Designing a minibinder for a TrmB N-terminal domain protein

The target is a bacterial transcription regulator TrmB N-terminal domain-containing protein.

Target sequence: MKLEEALKEIGLNEKEAKIYLAVLEIGRGTVQSISQKAETKRPNTYVVLEDLRKKGLVSLINESEKVTYTAESPKKILEAQQKKEKIMKENLPELLAIFNTQKEKPKVRFYESEDRLVDLYDDIFKSKKVDIFGSINSISASILDKIWWSLEKVRKNKIEVREVLQADKESIDYAKKYSSENHKIKIAPESVIFPSDNILYENKLVIFSYKDIPMAVVIESDDVATTYKSMFEIMWGNLE

Starting binder: MFEKIFKEYDPRYVATDDLEEKLAILEEALARVEREIKRIDDPEEKDDLEALAVILRRRMADVREEIEAERRFGRRRHHH

The predicted pose of the binder on its target:
Amino acid sequence: MKLEEALKEIGLNEKEAKIYLAVLEIGRGTVQSISQKAETKRPNTYVVLEDLRKKGLVSLINESEKVTYTAESPKKILEAQQKKEKIMKENLPELLAIFNTQKEKPKVRFYESEDRLVDLYDDIFKSKKVDIFGSINSISASILDKIWWSLEKVRKNKIEVREVLQADKESIDYAKKYSSENHKIKIAPESVIFPSDNILYENKLVIFSYKDIPMAVVIESDDVATTYKSMFEIMWGNLE
Amino acid sequence: MFEKIFKEYDPRYVATDDLEEKLAILEEALARVEREIKRIDDPEEKDDLEALAVILRRRMADVREEIEAERRFGRRRHHH
């Protein structure tokens, strides 16, 4: 990373970075010499030097005839960052306490974009047990292509998966191809329609909808997950 | 002309901690800059003085913000 870019990353604008570096290289200079070194117009150089002086990065040296500027040590930039880090560290426990208070309440998260939905599928298949009810026909082809390696995790890691699928051609073909000892698939009666793909894992219910804009809702709640798990067990137990 | 006006006001501005006095010094300097801009024909001197006007206005805004903050903080202390 160039020095100018490094200074910009920590809060100086482009002109401030150029002028600070010019003063640092010269050691000590008039506004004229600094503007020539930095390749900036003299009126702008006056303004930026006073901004840098306010920030404590340059100092004014008032000689009897000429006003000149010198750069403060780059260590002062480091010290300013260290002070910000200290402030954050001192306040982090309280910030985390506020954040963690929300973990005990039911959480509802809304997900859009294919990349976010693919990430969600990856998270789901880190679990050892997953229950699903939905339809393969409802899943967009582009998302299905992107998550097929997550389905390989089910086989490879022996994740216990149970699916109840709508009785459509795509879902029946899927059941024939992917049913295994750890991946059990049952077909619902023909009257059952699952326009959404629904996944239960851990204390979460995930609802995927692919019709218009692909989206998912994640409900993290012990009570909701238990309720839907109980409903799933009824379905599962009554199917062949 | 920039340096002349700057050298006149800046040491006085730096030497005081009184925010109202700081503001008065900046206002005086800005009024002088505005008068000199009207008198001066040289485009480069005008550009330099316009830069000084920008500096002075920014400092005045900063000092005014500090005055407002001190008024709120000072009122809280007096009510304890």
């Amino acid at each position: 990373m160039k020095l100018e870019e490094a200074l910009k990353e920590i809060g100086l604008n482009e002109k401030e970075a150029k002028i600070y570096l010019a003063v640092l290289e010269i050691g000590r200079g008039t506004v004229q010499s600094i503007s020539q070194k930095a390749e900036t117009k003299r009126p702008n150089t006056y303004v930026v030097l006073e901004d840098l002086r306010k920030k404590g990065l340059v100092s004014l040296i008032n000689e009897s005839e000429k006003v000149t500027y010198t750069a403060e040590s780059p260590k002062k930039i480091l010290e300013a960052q260290q002070k910000k880090e200290k402030i954050m560290k001192e306040n982090l426990p309280e910030l985390l306490a506020i954040f963690n208070t929300q973990k005990e309440k039911p959480k509802v998260r809304f997900y859009e974009s294919e990349d976010r939905l693919v990430d969600l599928y990856d998270d789901i298949f880190k679990s050892k047990k997953v229950d699903i009810f939905g339809s393969i026909n409802s899943i967009s082809a582009s998302i299905l292509d992107k998550i097929w390696w997550s389905l390989e995790k089910v086989r490879k890691n022996k994740i216990e998966v149970r699916e109840v699928l709508q009785a459509d051609k795509e879902s029946i073909d899927y059941a024939k191809k992917y049913s295994s000892e750890n991946h059990k698939i049952k077909i619902a009666p023909e009257s059952v329609i699952f326009p959404s793909d629904n996944i239960l894992y851990e204390n979460k219910l995930v609802i995927f909808s692919y019709k218009d804009i692909p989206m998912a809702v994640v409900i993290e709640s012990d009570d909701v997950a238990t309720t839907y798990k109980s409903m799933f067990e009824i379905m599962w137990g009554n199917l062949e | 002309m920039f340096e002349k006006i700057f050298k006149e006001y800046d040491p006085r501005y730096v030497a005081t901690d009184d925010l109202e006095e700081k503001l008065a010094i900046l206002e005086e300097a800005l009024a002088r800059v505005e008068r000199e801009i009207k008198r001066i024909d040289d485009p480069e001197e005008k550009d330099d003085l316009e830069a000084l006007a920008v500096i002075l206005r920014r400092r005045m805004a900063d000092v005014r913000e500090e005055i407002e903050a001190e008024r709120r903080f000072g009122r809280r202390r007096h009510h304890h």

Every structure and binding outcome below is a computer prediction, not a laboratory measurement.

1. The first mutant swaps D to T at position 10 and E to Q at position 44, and predicted affinity decreases sharply. In the starting binder, D10 on helix 1 forms a salt bridge with the target's R53, and E44 on helix 3 forms another with its R42. With both acids neutralized, the model cannot place the binder reliably. Lost charge pairing is a likely cause, though the two swaps can't be judged separately.

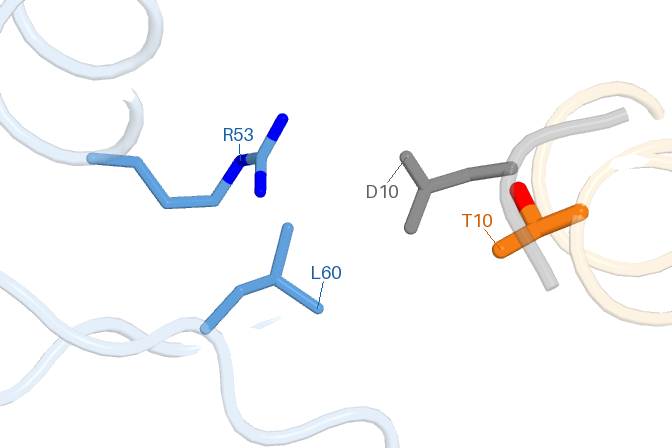
D to T at position 10, with the old side chain in gray, the new one in orange and the target's R53 and L60 in blue. Each close-up shows one of several predicted models, with close polar atoms joined by dashes; the text goes by what most predictions agree on, which may be fewer bonds.

2. Changing A to E at position 51 and E to A at position 68, both on helix 3, comes out behind in the prediction. A51 rests against the target's P43, while the longer E51 touches both P43 and K41, with the binder in a different pose. Position 68 makes no lasting target contact either way. Glutamate may be too big for the original fit, but the second swap could also contribute.

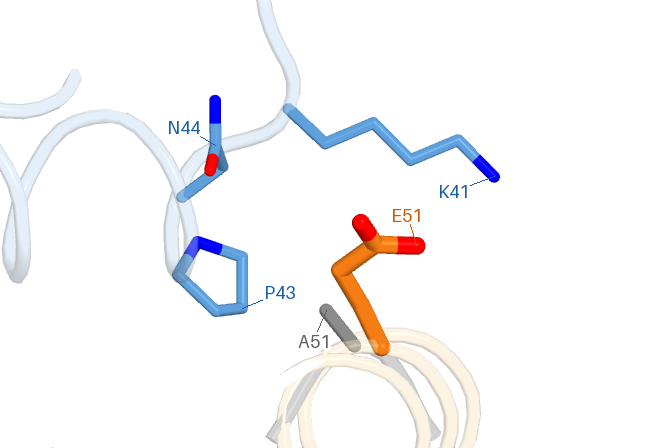
A to E at position 51 near the target's K41, P43 and N44, with the old binder overlaid on the new pose.

3. Swapping F to K at position 6 is expected to reduce affinity greatly. The F6 ring on helix 1 lies against the target's E50 and L60, and the lysine mutant has no dependable binding pose. Lysine could in principle pair with E50, but a thin, charged chain is probably a poor substitute for a broad nonpolar surface.

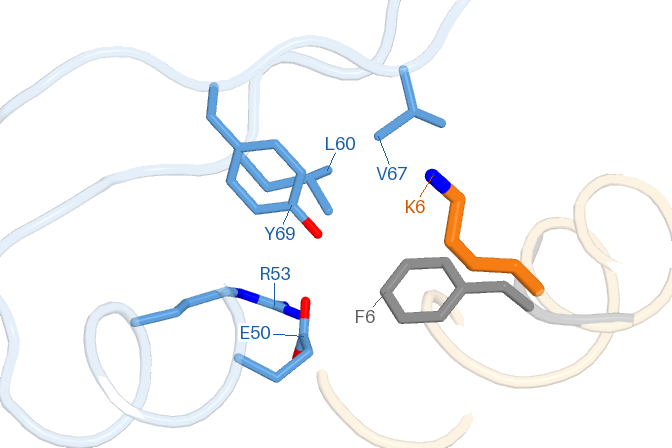
F to K at position 6, overlaid on the earlier pose, with the target's E50, R53, L60, V67 and Y69.

4. With I to K at position 55, the binder underperforms badly in silico. I55 on helix 3 nestles against Y46, V47 and E50 on a target helix. With lysine there, the model finds no convincing arrangement, plausibly because a charge is costly to bury where a branched hydrocarbon fits.

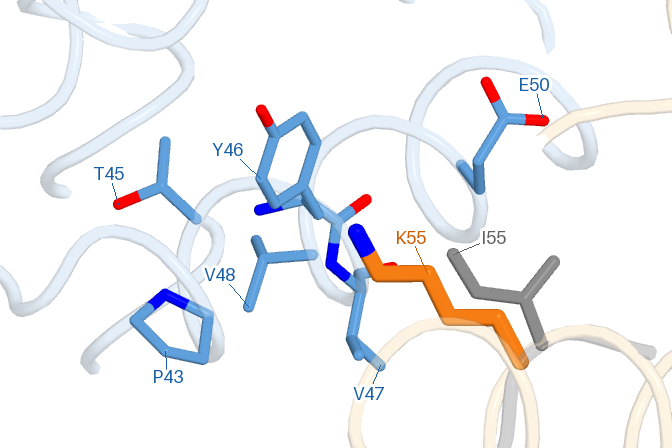
I to K at position 55, overlaid on the earlier pose, with target residues including Y46, V47 and E50.

5. A to L at position 51 is predicted to be very harmful. Alanine's methyl group sits against the target's P43, and replacing it with leucine leaves the docking uncertain. Both larger residues tried here, one charged and one greasy, appear in losing mutants, which suggests that space is tight.

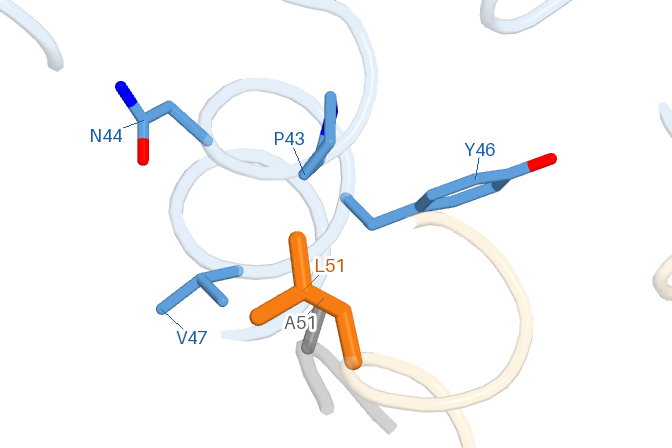
A to L at position 51, beside the target's P43, N44, Y46 and V47.

6. Next comes D to R at position 48, and predicted affinity falls steeply. D48 on helix 3 makes a salt bridge with the target's R42 and leans on its Y46. The mutant has no well-defined pose, probably because the swap turns attraction to R42 into repulsion while adding bulk.

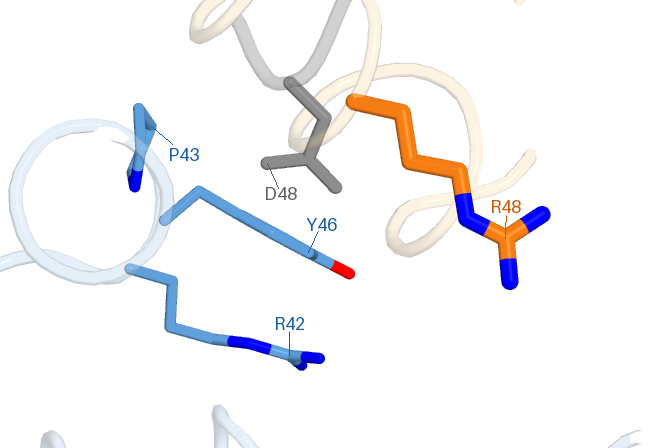
D to R at position 48, with the target's R42, P43 and Y46.

7. The mutant with F to A at position 6 comes out far behind in the prediction. Alanine removes the ring that covers the target's E50 and L60, and the model no longer settles on a binding mode. No charge is introduced this time, so the ring itself appears to matter.

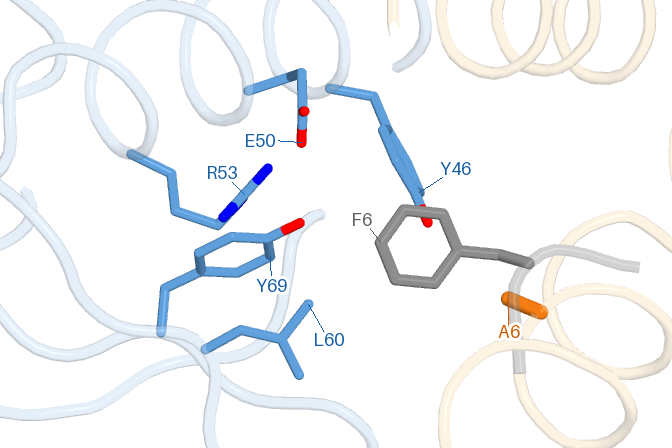
F to A at position 6, with the target's Y46, E50, R53, L60 and Y69.

8. Swapping R to N at position 58 is expected to enhance affinity. R58 on helix 3 forms a salt bridge with the target's D51, whereas N58 has no persistent target contact. Elsewhere, the backbone of the binder's E44 gains a hydrogen bond to the target's R42. Exposed salt bridges often contribute little, and giving this one up may let the helix sit better. This mutant becomes the best design so far.

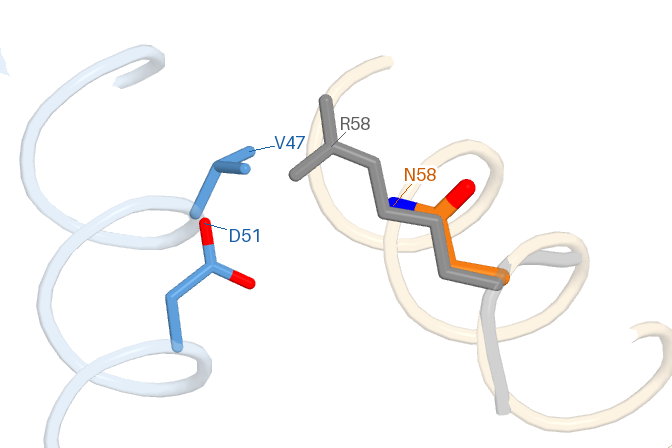
R to N at position 58, near the target's V47 and D51.

9. V to A at position 54 causes a large decrease in predicted affinity. V54 on helix 3 meets the target's V47 in a simple hydrophobic contact, and the alanine mutant cannot be docked with any certainty. Losing two methyl groups probably leaves a gap between the helices.

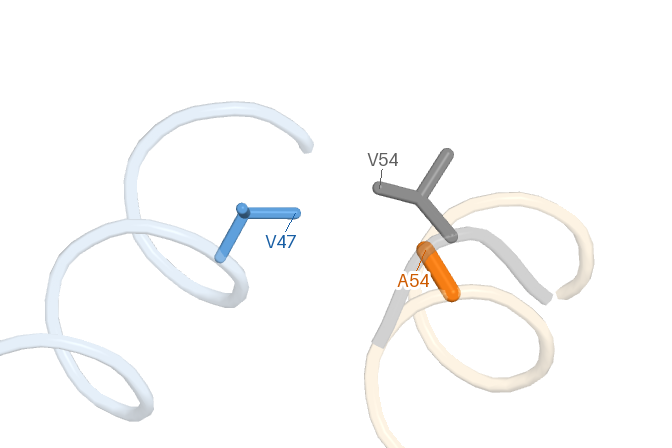
V to A at position 54, opposite the target's V47.

10. With F to Y at position 2, the mutant outperforms the best design so far in silico. Both rings, at the start of helix 1, lie against the target's Y46, so the contacts don't explain the gain. Tyrosine keeps the aromatic surface and adds a hydroxyl, which might suit a partly exposed spot. Y2 is carried forward alongside N58.

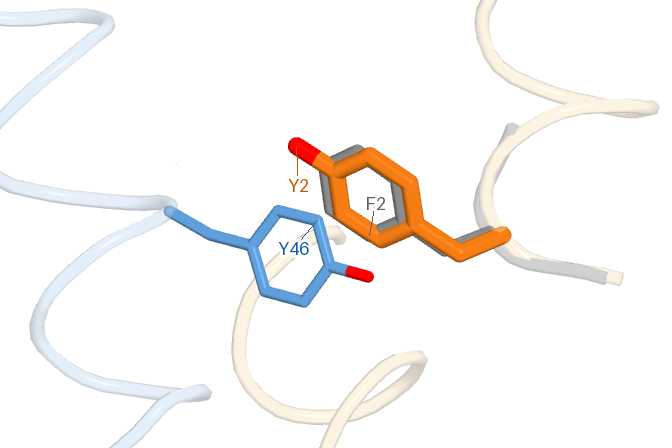
F to Y at position 2, next to the target's Y46.

11. Combining Y to D at position 2 with K to Q at position 7 is predicted to be severely harmful. Y2 covers the target's Y46. K7, also on helix 1, reaches a target loop, touching N62 and V67 and hydrogen bonding to the backbone of S64 and E65. The mutant has no trustworthy pose. Aspartate lacks the ring, and glutamine lacks lysine's reach and charge, so either could be responsible.

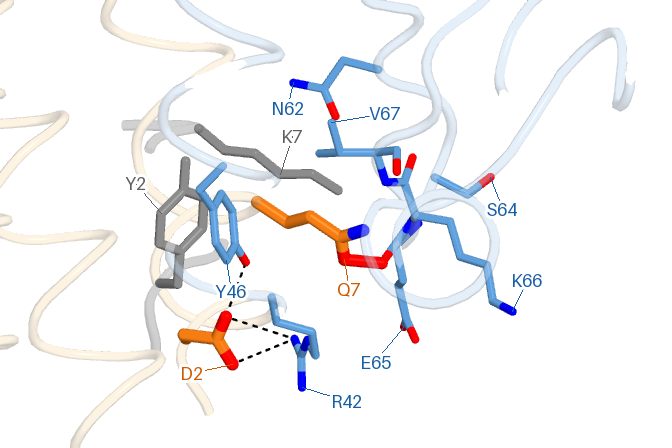
Y to D at position 2 and K to Q at position 7, with target residues including Y46, N62, S64, E65 and V67.

12. Swapping E to I at position 3 underperforms by a wide margin in silico. E3 on helix 1 lies along the target's K66 and V67 and hydrogen bonds to the V67 backbone. With isoleucine, the binder's placement becomes unreliable. A hydrocarbon side chain can't make that bond or complement the nearby lysine, which may explain the drop.

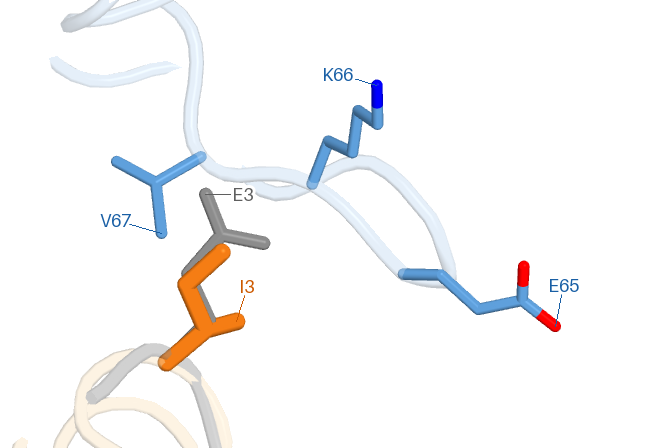
E to I at position 3, by the target's E65, K66 and V67.

13. The next mutant pairs E to D at position 3 with R to K at position 59, and predicted affinity increases. D3 keeps the contacts with the target's K66 and V67, including the backbone hydrogen bond. K59 on helix 3 keeps the salt bridge to the target's E50, though it sits near the like-charged R53. The binder's F6 now also reaches the target's V67, while its K7 loses touch with N62. Shorter side chains of the same charge may allow a closer fit, but neither swap can be credited alone. Both join the best design so far.

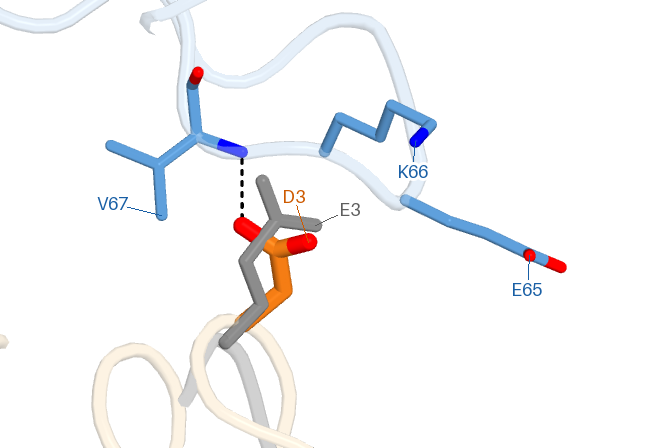
E to D at position 3, by the target's E65, K66 and V67.

14. F to I at position 6 is expected to reduce affinity substantially. I6 still touches the target's L60 and V67 but no longer reaches E50. The binder's K7 gains packing and a hydrogen bond with the target's N62, and its D10 is no longer near the like-charged E50, but its V54 loses the target's V47. As lysine and alanine also fare poorly at position 6, the site seems to need a large, flat ring, and hydrophobicity alone isn't enough.

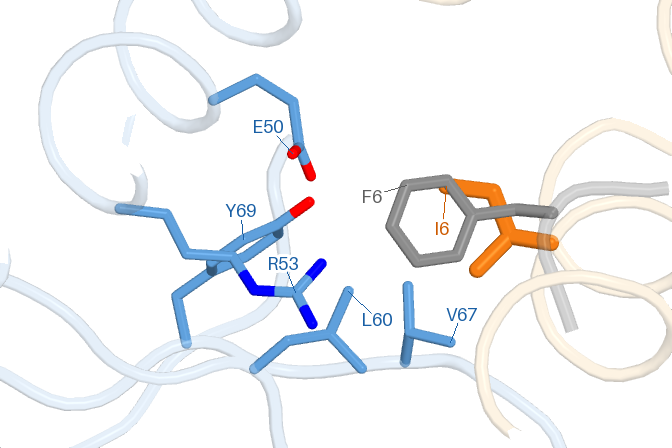
F to I at position 6, with the target's E50, R53, L60, V67 and Y69.

15. Swapping Y to F at position 2 and D to E at position 3 comes out behind in the prediction. F2 still rests on the target's Y46, and E3 on its K66 and V67. However, position 3 loses its hydrogen bond to the V67 backbone, and the binder's D48 loses one to Y46. Those losses could account for the decline, which agrees with the earlier gain from Y2 but doesn't isolate the role of D3.

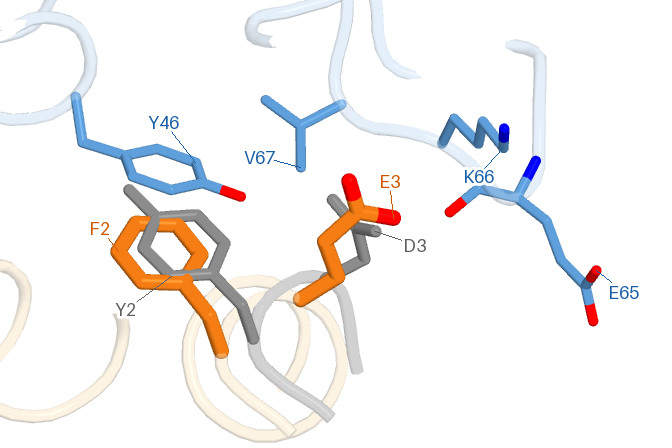
Y to F at position 2 and D to E at position 3, with the target's Y46, E65, K66 and V67.

16. With V to T at position 54 and I to S at position 55, predicted affinity decreases markedly. Threonine, similar in shape to valine, stays against the target's V47. Serine only grazes the target's E50 and gives up isoleucine's contacts with Y46 and V47. That makes position 55 the likelier culprit, although both swaps make a hydrophobic patch more polar.

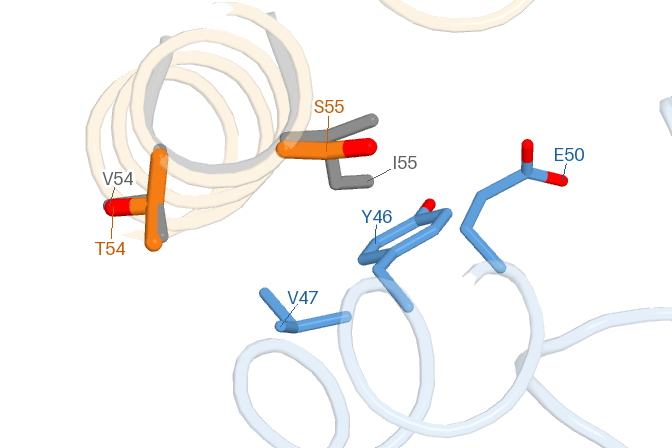
V to T at position 54 and I to S at position 55, facing the target's Y46, V47 and E50.

17. D to N at position 10 is predicted to be strongly harmful. D10 pairs with the target's R53 while lying close to the like-charged E50. Asparagine keeps the shape and drops the charge, and the model can no longer position the binder with confidence. The salt bridge appears to be worth more than any repulsion from E50.

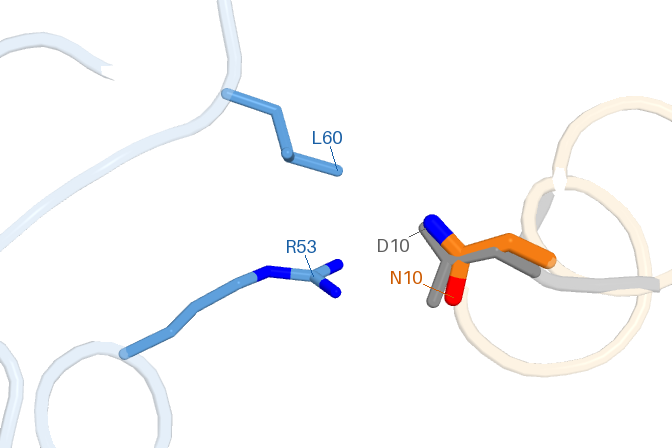
D to N at position 10, overlaid on the earlier pose, with the target's R53 and L60.

The best design overall is mutant 13, which differs from the start by F to Y at position 2, E to D at position 3, R to N at position 58 and R to K at position 59. It comes out far ahead of the starting binder in the prediction, with a confidently modelled interface.

Final binder: MYDKIFKEYDPRYVATDDLEEKLAILEEALARVEREIKRIDDPEEKDDLEALAVILRNKMADVREEIEAERRFGRRRHHH

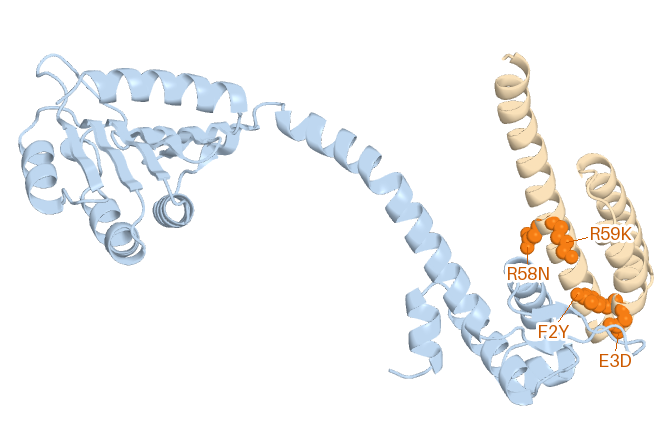
The final complex, with the target in pale blue, the binder in pale orange and the side chains changed from the start as orange spheres.

The predictions favor a closely fitted nonpolar center presented by binder helices 1 and 3. That means phenylalanine at position 6 against the target's E50, L60 and V67, isoleucine at 55 against its Y46, V47 and E50, and valine at 54 against its V47. Small alanine suits position 51, beside the target's P43 and Y46, and tyrosine is preferred to phenylalanine at position 2, also on Y46.

Around that center, they favor acids on the binder: at position 10 for the target's R53, at 48 for its R42 and Y46, and at 3 for its K66 and the V67 backbone. The binder's K7 holds the backbone of the target's S64 and E65, its K59 pairs with E50, its D62 with K54, and its E44 backbone bonds to R42, though none of these is tested alone. At position 58, neutral asparagine does better than an arginine bridging to the target's D51.

The swaps to avoid, according to the predictions, are those that shrink the nonpolar center or put charge into it, enlarge position 51, remove the negative charge at 3 or 10, or reverse it at 48.